Target, a BON domain-containing protein from an unclassified Rhizobium: MVYKERTFFGTDPGDAAANQPADLEARVADTLAAMRDAEVSDVSVVARGSTIVLAGFIGSPDEADRAVDAAKSVEGVDAVINQMTIPPLRG

Starting design, a 72-residue minibinder: HPLSPKERALRRIAGSFDRWSDLLKQHMREGERLIKAGASDEAIDFSTAMVGIAMRQAELKAAAYVSVLLSN

Computed backbone of the complex, before any changes:
């Protein structure tokens, strides 16, 4: 069994993709999109290493907390930075 | 007369585009302030990353708007 701990280049084939932030980013985005107790259609998920940044717009502080918790639950996520904003109410 | 489903979708996407565009402008101004203040590279890099996020989202909303406009 040959083991090569080599490539950090994301553009190189296959093996680098398993450790890419884009894969983590997509899995977190899918987890958020599956939520039934928060509207996340205007939330952006960006991975920076093993840290997830949640940016954009969410409807309430409770929904933001649930989205942060859901992102943290994804394997490979070490930290979540909450940059979501609650848009002002009109009324 | 009520809006059609297509017209409602276009309004929703345009609203999202406006919010992301405002967020983009806010982070651009914050980045400028941080540079003038001599802030750490870390703080400036974070503000730059937020500009990139908001810009990409505004671009995606613009593309979605055109896609809905041209549907059917």
């Amino acid at each position: 069994m040959v083991y090569k701990e080599r490539t950090f280049f994301g553009t190189d084939p296959g093996d680098a993709a398993a450790n890419q932030p884009a894969d983590l980013e997509a899995r977190v985005a899918d987890t958020l999109a599956a939520m039934r107790d928060a509207e996340v259609s205007d939330v952006s998920v960006v991975a920076r290493g093993s840290t997830i940044v949640l940016a954009g717009f969410i409807g309430s502080p409770d929904e933001a907390d649930r989205a942060v918790d859901a992102a943290k639950s994804v394997e490979g996520v070490d930290a979540v930075i909450n940059q979501m904003t609650i848009p002002p109410l009109r009324g | 007369h009520p809006l059609s489903p297509k017209e409602r979708a276009l309004r929703r996407i345009a609203g999202s585009f406006d919010r992301w565009s405002d967020l983009l402008k806010q982070h651009m101004r914050e980045g400028e302030r941080l540079i003038k203040a001599g802030a750490s590279d870390e703080a400036i890099d974070f503000s730059t990353a937020m500009v990139g996020i908001a810009m990409r989202q505004a671009e995606l909303k613009a593309a979605a708007y055109v896609s809905v406009l041209l549907s059917n």

The site combined strands of the target with neighbouring loops. The binder's first helix lay against the target's loop residues Gly56 and Phe57, while its second helix reached the target's strand residues Ser44, Val46 and Ile81, along with Gln83 in a loop. Both helices made polar contacts with the target's Asp42.

All structures and outcomes here were computed, and none was checked by experiment. Each trial placed one or two mutations in the binder and was compared with the best design so far.

## Trial 1: W20T

The binder's Trp20, in the first helix, hydrogen-bonded to the target's Asp42 and rested against its Ser44, Ala55, Gly56 and Phe57. With threonine there, predicted affinity decreased sharply, and no reliable bound arrangement emerged. A small, branched side chain probably could not cover the surface that the broad indole ring had spanned.

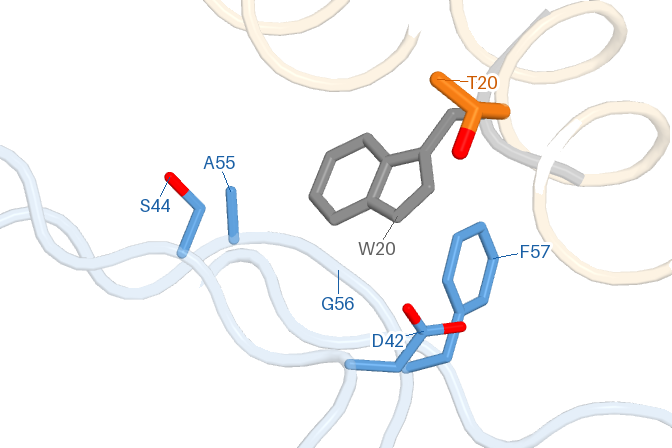
W20T overlaid on the earlier pose, with the old side chain gray, the new one orange, and target residues Asp42, Ser44, Ala55, Gly56 and Phe57 blue. Each close-up shows one of several predicted models, with close polar atoms joined by dashes; a bond that most other predictions lack is treated as absent in the text.

## Trial 2: Q57F+K61L

In the binder's second helix, Gln57 hydrogen-bonded to target Ser44, and Lys61 formed a salt bridge with target Asp42. The pair of mutations was computed to be strongly unfavorable, leaving the binder's placement uncertain. Neither hydrophobic replacement could supply those polar bonds, a plausible cause, although their separate effects remained unknown.

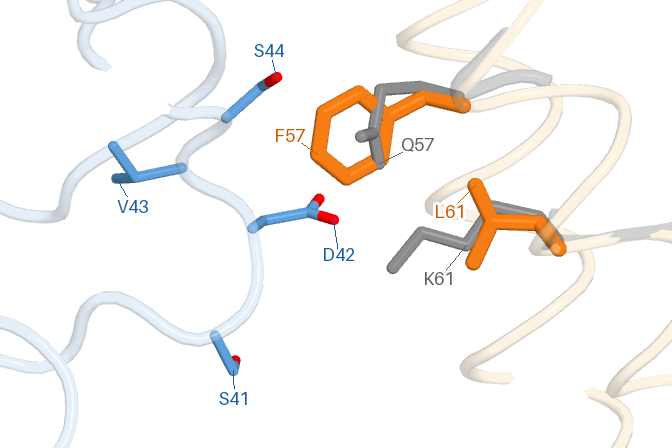
Q57F+K61L overlaid on the earlier pose, beside target Ser41, Asp42, Val43 and Ser44.

## Trial 3: W20F+F46W

Two binder aromatics changed: Trp20, which lay across the target from Ser44 to Phe57, and Phe46, which met target Ile81 and Gln83 from the second helix. The variant underperformed badly in silico and could not be positioned with confidence. Aromatic character alone seemed insufficient. Phenylalanine lacked the indole's reach and hydrogen-bond donor, while tryptophan may have been too bulky at position 46.

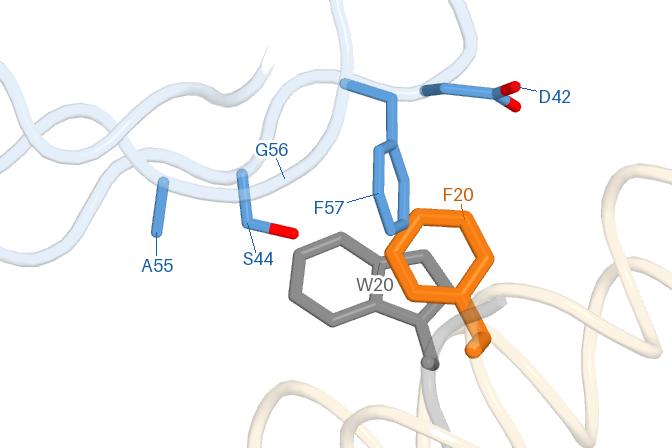
W20F with target Asp42, Ser44, Ala55, Gly56 and Phe57.

## Trial 4: A49N+K61Y

Binder Ala49, in the second helix, only grazed target Arg48, whereas binder Lys61 paired with target Asp42. Computed binding went down steeply, and the model offered no dependable contacts to inspect. Losing a positive charge beside the aspartate was a likely contributor, but the asparagine could not be cleared of a role.

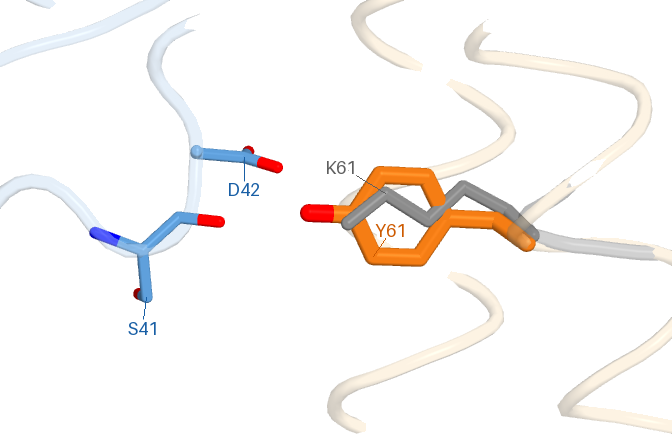
K61Y overlaid on the earlier pose, near target Ser41 and Asp42.

## Trial 5: W20F+Q57L

The binder's Trp20 and Gln57 both touched target Ser44, and they hydrogen-bonded to target Asp42 and Ser44 respectively. This variant was predicted to bind much more weakly, with no well-defined pose. Both new side chains lacked hydrogen-bonding groups, which may have left those target residues short of partners. Either mutation could have dominated.

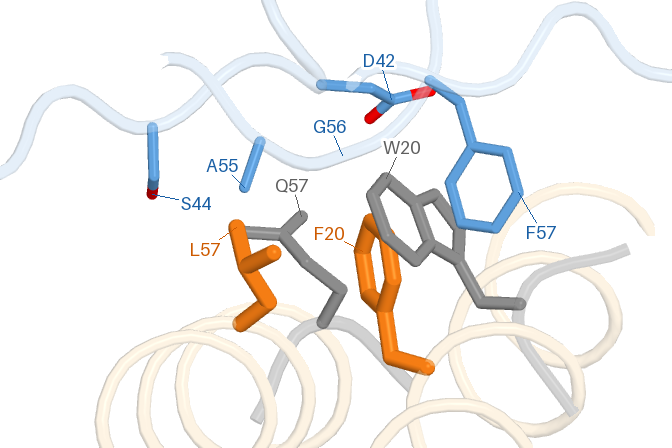
W20F+Q57L with target Asp42, Ser44, Ala55, Gly56 and Phe57.

## Trial 6: L23V

Leu23, in the binder's first helix, leaned on the ring of target Phe57. Shortening it to valine caused a large decrease in predicted affinity, and the docking became unreliable. Valine was still hydrophobic, but it may have fallen short of the ring, and its branching near the backbone tends to suit helices less well.

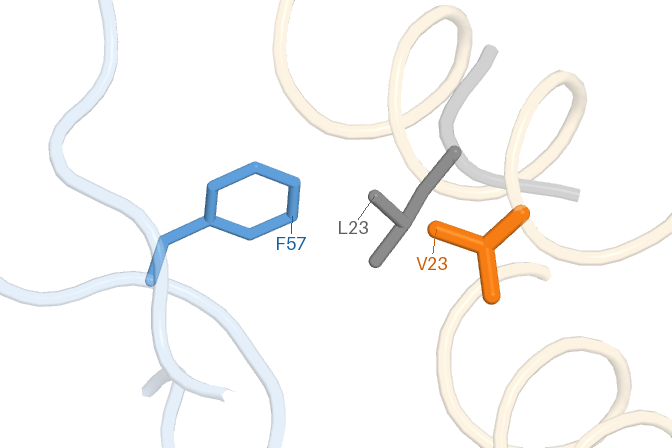
L23V beside target Phe57.

## Trial 7: G31L

The binder's Gly31 sat in the first helix and made no persistent contact with the target. The leucine variant outperformed the starting design in silico and became the best design so far, so G31L was carried forward. Leu31 did not engage the target either, leaving the gain unexplained by contacts. Replacing flexible glycine with a good helix former may have steadied the binder's fold.

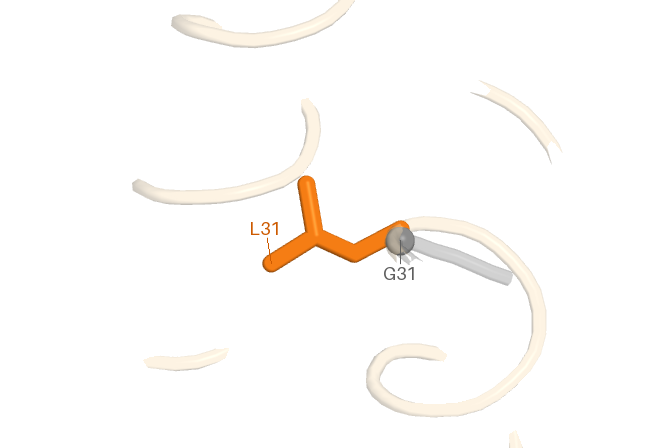
G31L, with no target residue close enough to be drawn.

## Trial 8: S16G

Binder Ser16, in the first helix, hydrogen-bonded to target Asp42. Glycine in its place was computed to be highly unfavorable. That bond vanished, as did the hydrogen bond from binder Trp20 to the same aspartate and a contact between binder Arg19 and target Pro87. The serine may have helped organize its neighbours, and glycine could also have loosened the helix.

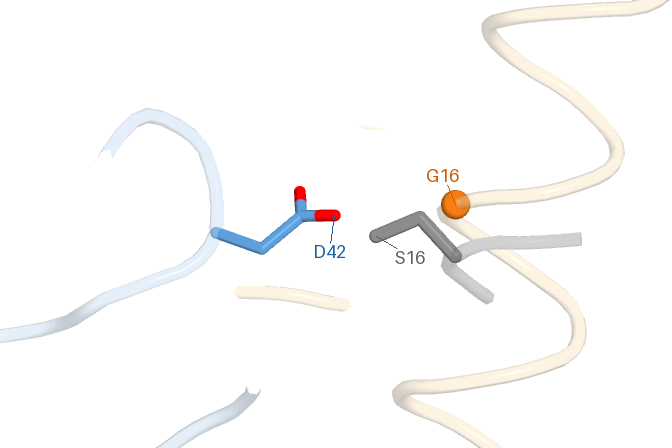
S16G beside target Asp42.

## Trial 9: R56Q+K61M

On the binder's second helix, Arg56 had no regular target partner, while Lys61 held its salt bridge to target Asp42. Predicted affinity fell far below that of the best design so far, and no trustworthy pose was found. Methionine resembles lysine in length but carries no charge, so the missing salt bridge was the likelier cause, though it was not tested alone.

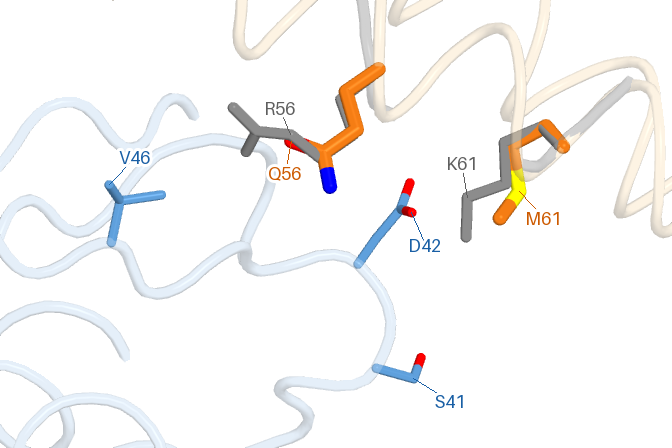
R56Q+K61M overlaid on the earlier pose, with target Ser41, Asp42 and Val46.

## Trial 10: D18N

Asp18, in the binder's first helix, had no lasting contact with the target. Computed binding stayed about level with asparagine, and the mutation was not kept. The new side chain also stayed out of the interface, suggesting that the negative charge mattered little here.

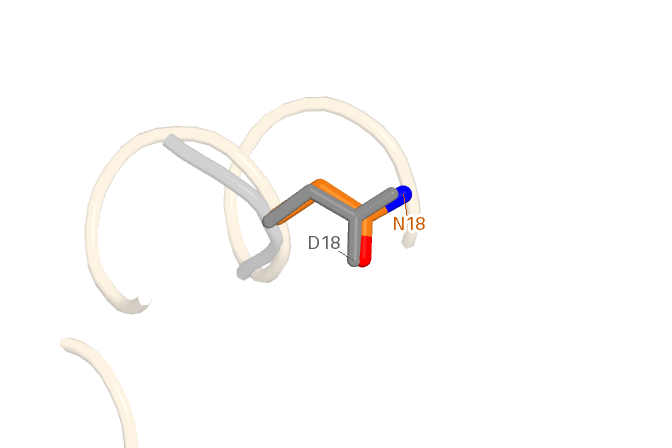
D18N, with no target residue near enough to show.

## Trial 11: S16A+K61R

The binder's Ser16 and Lys61 both engaged target Asp42, through a hydrogen bond and a salt bridge respectively. The double mutant was predicted to bind far more weakly, and its position on the target was unresolved. Alanine removed the hydroxyl, while arginine kept the charge in a longer, differently shaped group. Either might have upset a closely fitted polar network.

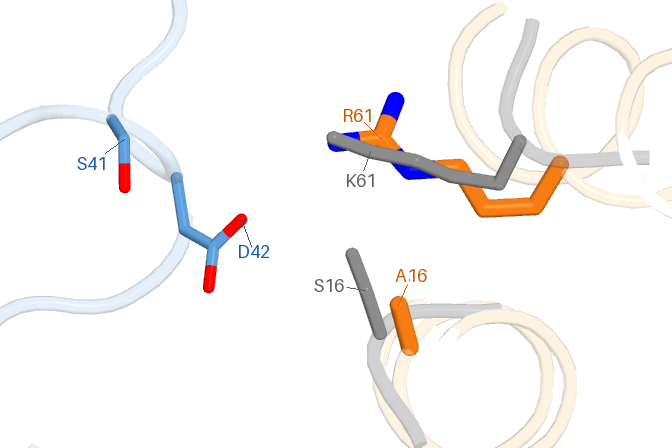
S16A+K61R with target Ser41 and Asp42.

## Trial 12: A49F+Q57N

Binder Ala49 made only glancing contact with target Arg48, and binder Gln57 both rested on and hydrogen-bonded to target Ser44. Predicted affinity increased greatly, and both mutations joined G31L in the best design so far.

The binder settled into a shifted pose. Its Phe49 lay against the target's strand residues Val46, Arg48 and Val53, while its shorter Asn57 kept the hydrogen bond to target Ser44. Binder Lys61 now reached target Glu5 as well as Asp42, and binder Arg56 met target Phe8. The new ring plausibly buried a nonpolar patch that alanine had left open, but neither mutation was tried alone, so the gain belonged to the pair.

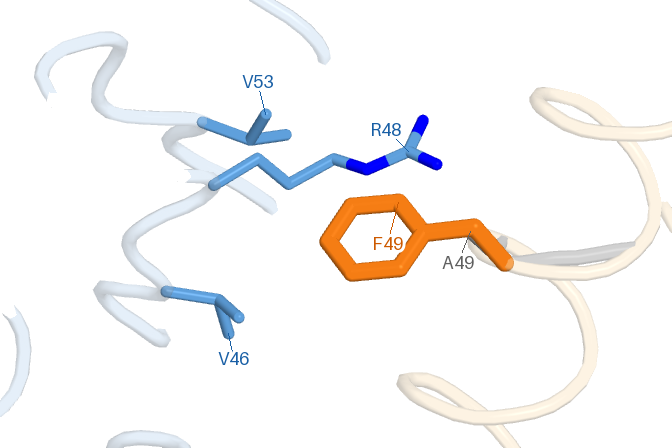
A49F with target Val46, Arg48 and Val53, the earlier binder overlaid on the variant's pose.

## Trial 13: S16H+K61S

Binder Ser16 hydrogen-bonded to target Asp42, and binder Lys61 bridged target Glu5 and Asp42. Changing both sent computed binding down by a wide margin. The pose moved: the binder's His16 scarcely reached the aspartate, its Ser61 found no stable partner, and its Arg19 lost touch with target Pro87. Stripping two polar partners from this acidic area probably accounted for the loss.

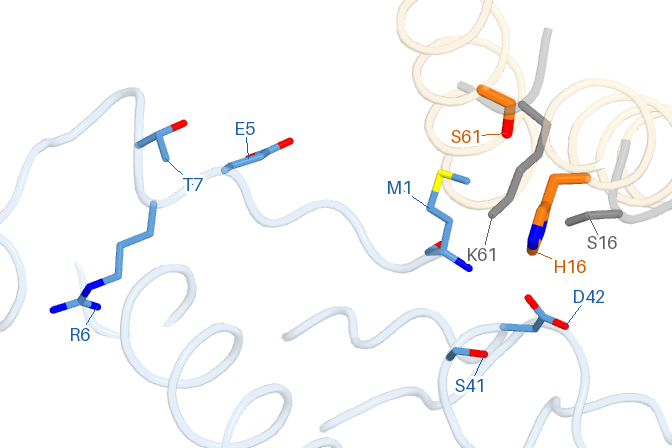
S16H+K61S with target residues including Glu5, Thr7, Ser41 and Asp42.

## Trial 14: T48I

Thr48, in the binder's second helix, did not consistently touch the target. Isoleucine left predicted affinity essentially unchanged and was not adopted. It formed no steady contact either, so the added hydrophobic surface apparently had nothing on the target to cover.

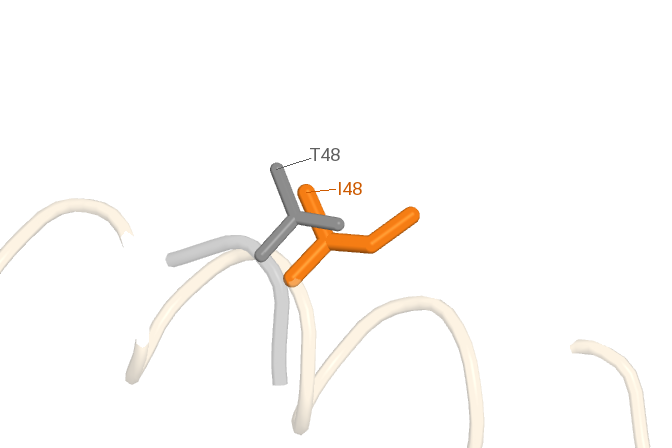
T48I, with no target residue within drawing distance.

## Trial 15: R19N+W20L

In the first helix, binder Arg19 formed a salt bridge with target Asp42 and lay along target Phe57 and Pro87. Binder Trp20 covered target Ser44, Gly56 and Phe57. The variant underperformed severely in silico, with no credible bound pose. Removing a long, charged side chain and a broad ring together likely cost both electrostatic attraction and close packing.

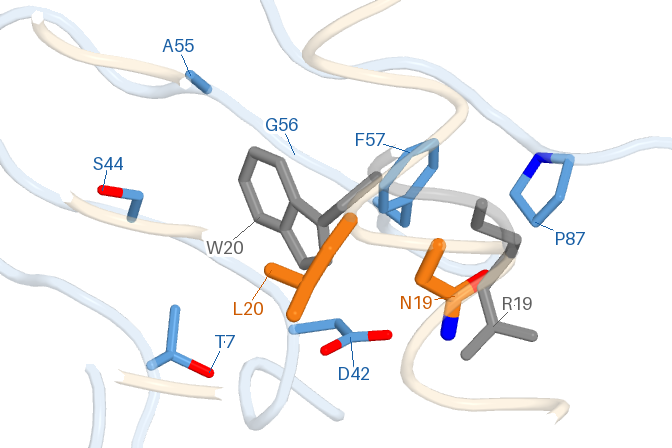
R19N+W20L overlaid on the earlier pose, with target residues including Asp42, Ser44, Gly56, Phe57 and Pro87.

## Trial 16: K6H+I13Q

Neither Lys6 nor Ile13, both in the binder's first helix, had a steady partner on the target. Together the mutations were computed to be unfavorable. The replacements also lacked regular contacts, and binder Trp20 even gained one with target Asp42, so the interface did not explain the decline. An effect on the binder's own fold was possible.

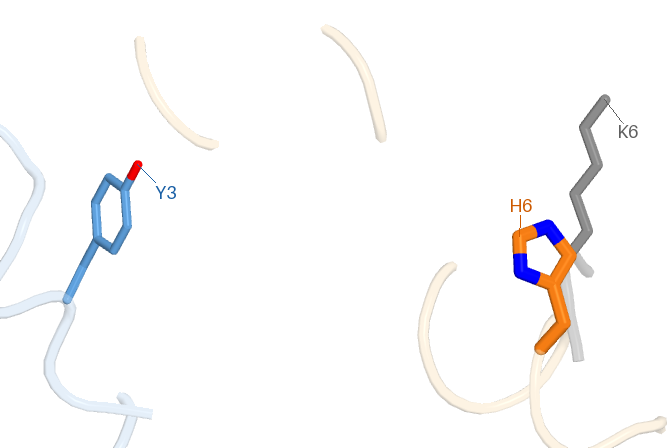
K6H near target Tyr3.

## Trial 17: S47A

The binder's Ser47 lay in the second helix without a sustained target contact. The alanine variant was predicted to bind about as tightly as the best design so far, which therefore kept serine. Alanine gained no contact, and the hydroxyl appeared dispensable.

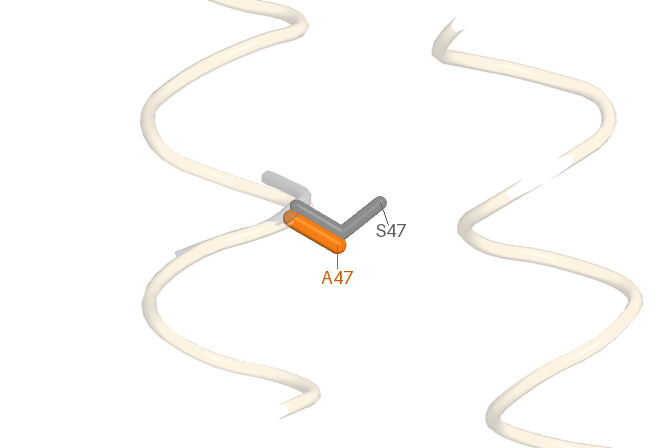
S47A, with no target residue close enough to appear.

## Trial 18: I53V+N57Y

In the second helix, binder Ile53 sat against target Val46, and binder Asn57 hydrogen-bonded to target Ser44. Predicted affinity decreased. The valine still touched target Val46, while the tyrosine rested on target Ser44 without the hydrogen bond. Trading that bond for bulk may have been costly, although the smaller valine could also have contributed.

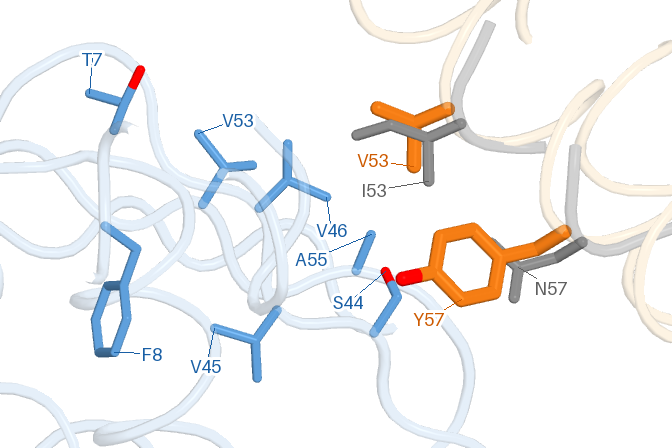
I53V+N57Y with target residues including Phe8, Ser44, Val46 and Val53.

## Trial 19: L60E+S67A

Binder Leu60 contacted target Phe8, while binder Ser67, farther along the second helix, had no regular partner. Computed binding hardly moved, and neither mutation was retained. Neither new side chain engaged the target steadily. The leucine's contact therefore seemed to add little, unless the alanine offset its loss.

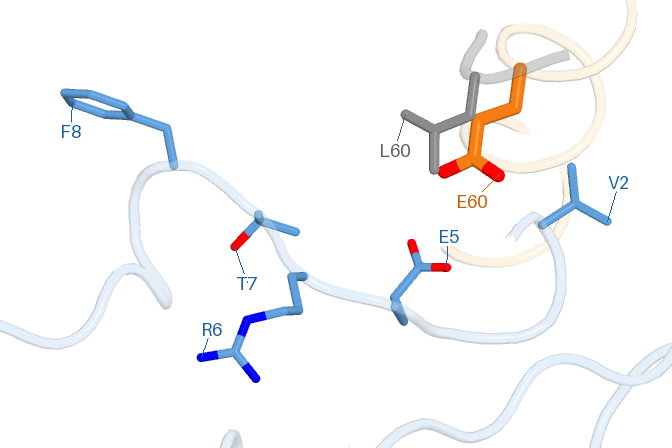
L60E with target Val2, Glu5, Arg6, Thr7 and Phe8.

## The final design

The overall best design came from trial 12 and carried G31L+A49F+Q57N. It was predicted to bind far more tightly than the starting design, with a confidently modelled interface.

Final sequence: HPLSPKERALRRIAGSFDRWSDLLKQHMRELERLIKAGASDEAIDFSTFMVGIAMRNAELKAAAYVSVLLSN

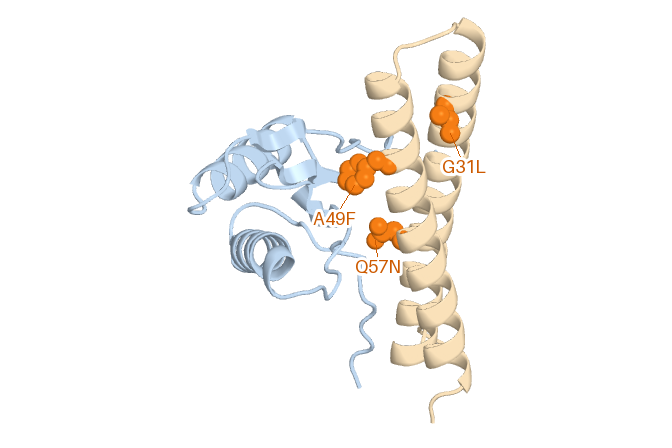
The whole final complex, with the target pale blue, the binder pale orange, and side chains that differ from the start as orange spheres.

## What the predictions favored

The predictions favored surrounding the target's Asp42 with polar partners: a small hydroxyl at binder position 16, arginine at 19, and lysine at 61, which also reached target Glu5. Around target Phe57, they favored a broad tryptophan ring at binder position 20 and leucine at 23. Single mutations supported the roles of the binder's Ser16, Trp20 and Leu23, whereas its Arg19 and Lys61 were only changed alongside other residues.

Along the target's strands, the preferred combination was an aromatic ring at binder position 49, against target Val46, Arg48 and Val53, with a short hydrogen-bonding amide at binder position 57 facing target Ser44. The binder's hydrophobic Phe46, Met50 and Ile53 completed that surface, and its Asp45 paired with target Arg48, though their individual contributions were not isolated. Away from the interface, leucine was preferred to glycine at binder position 31.

The changes to avoid, by these predictions, were shrinking binder Trp20 or Leu23, disturbing the partners of target Asp42, and probably placing a hydrophobic or aromatic side chain at binder position 57. The substitutions tried at binder positions 18, 47, 48, 60 and 67 were tolerated but brought no clear computed benefit.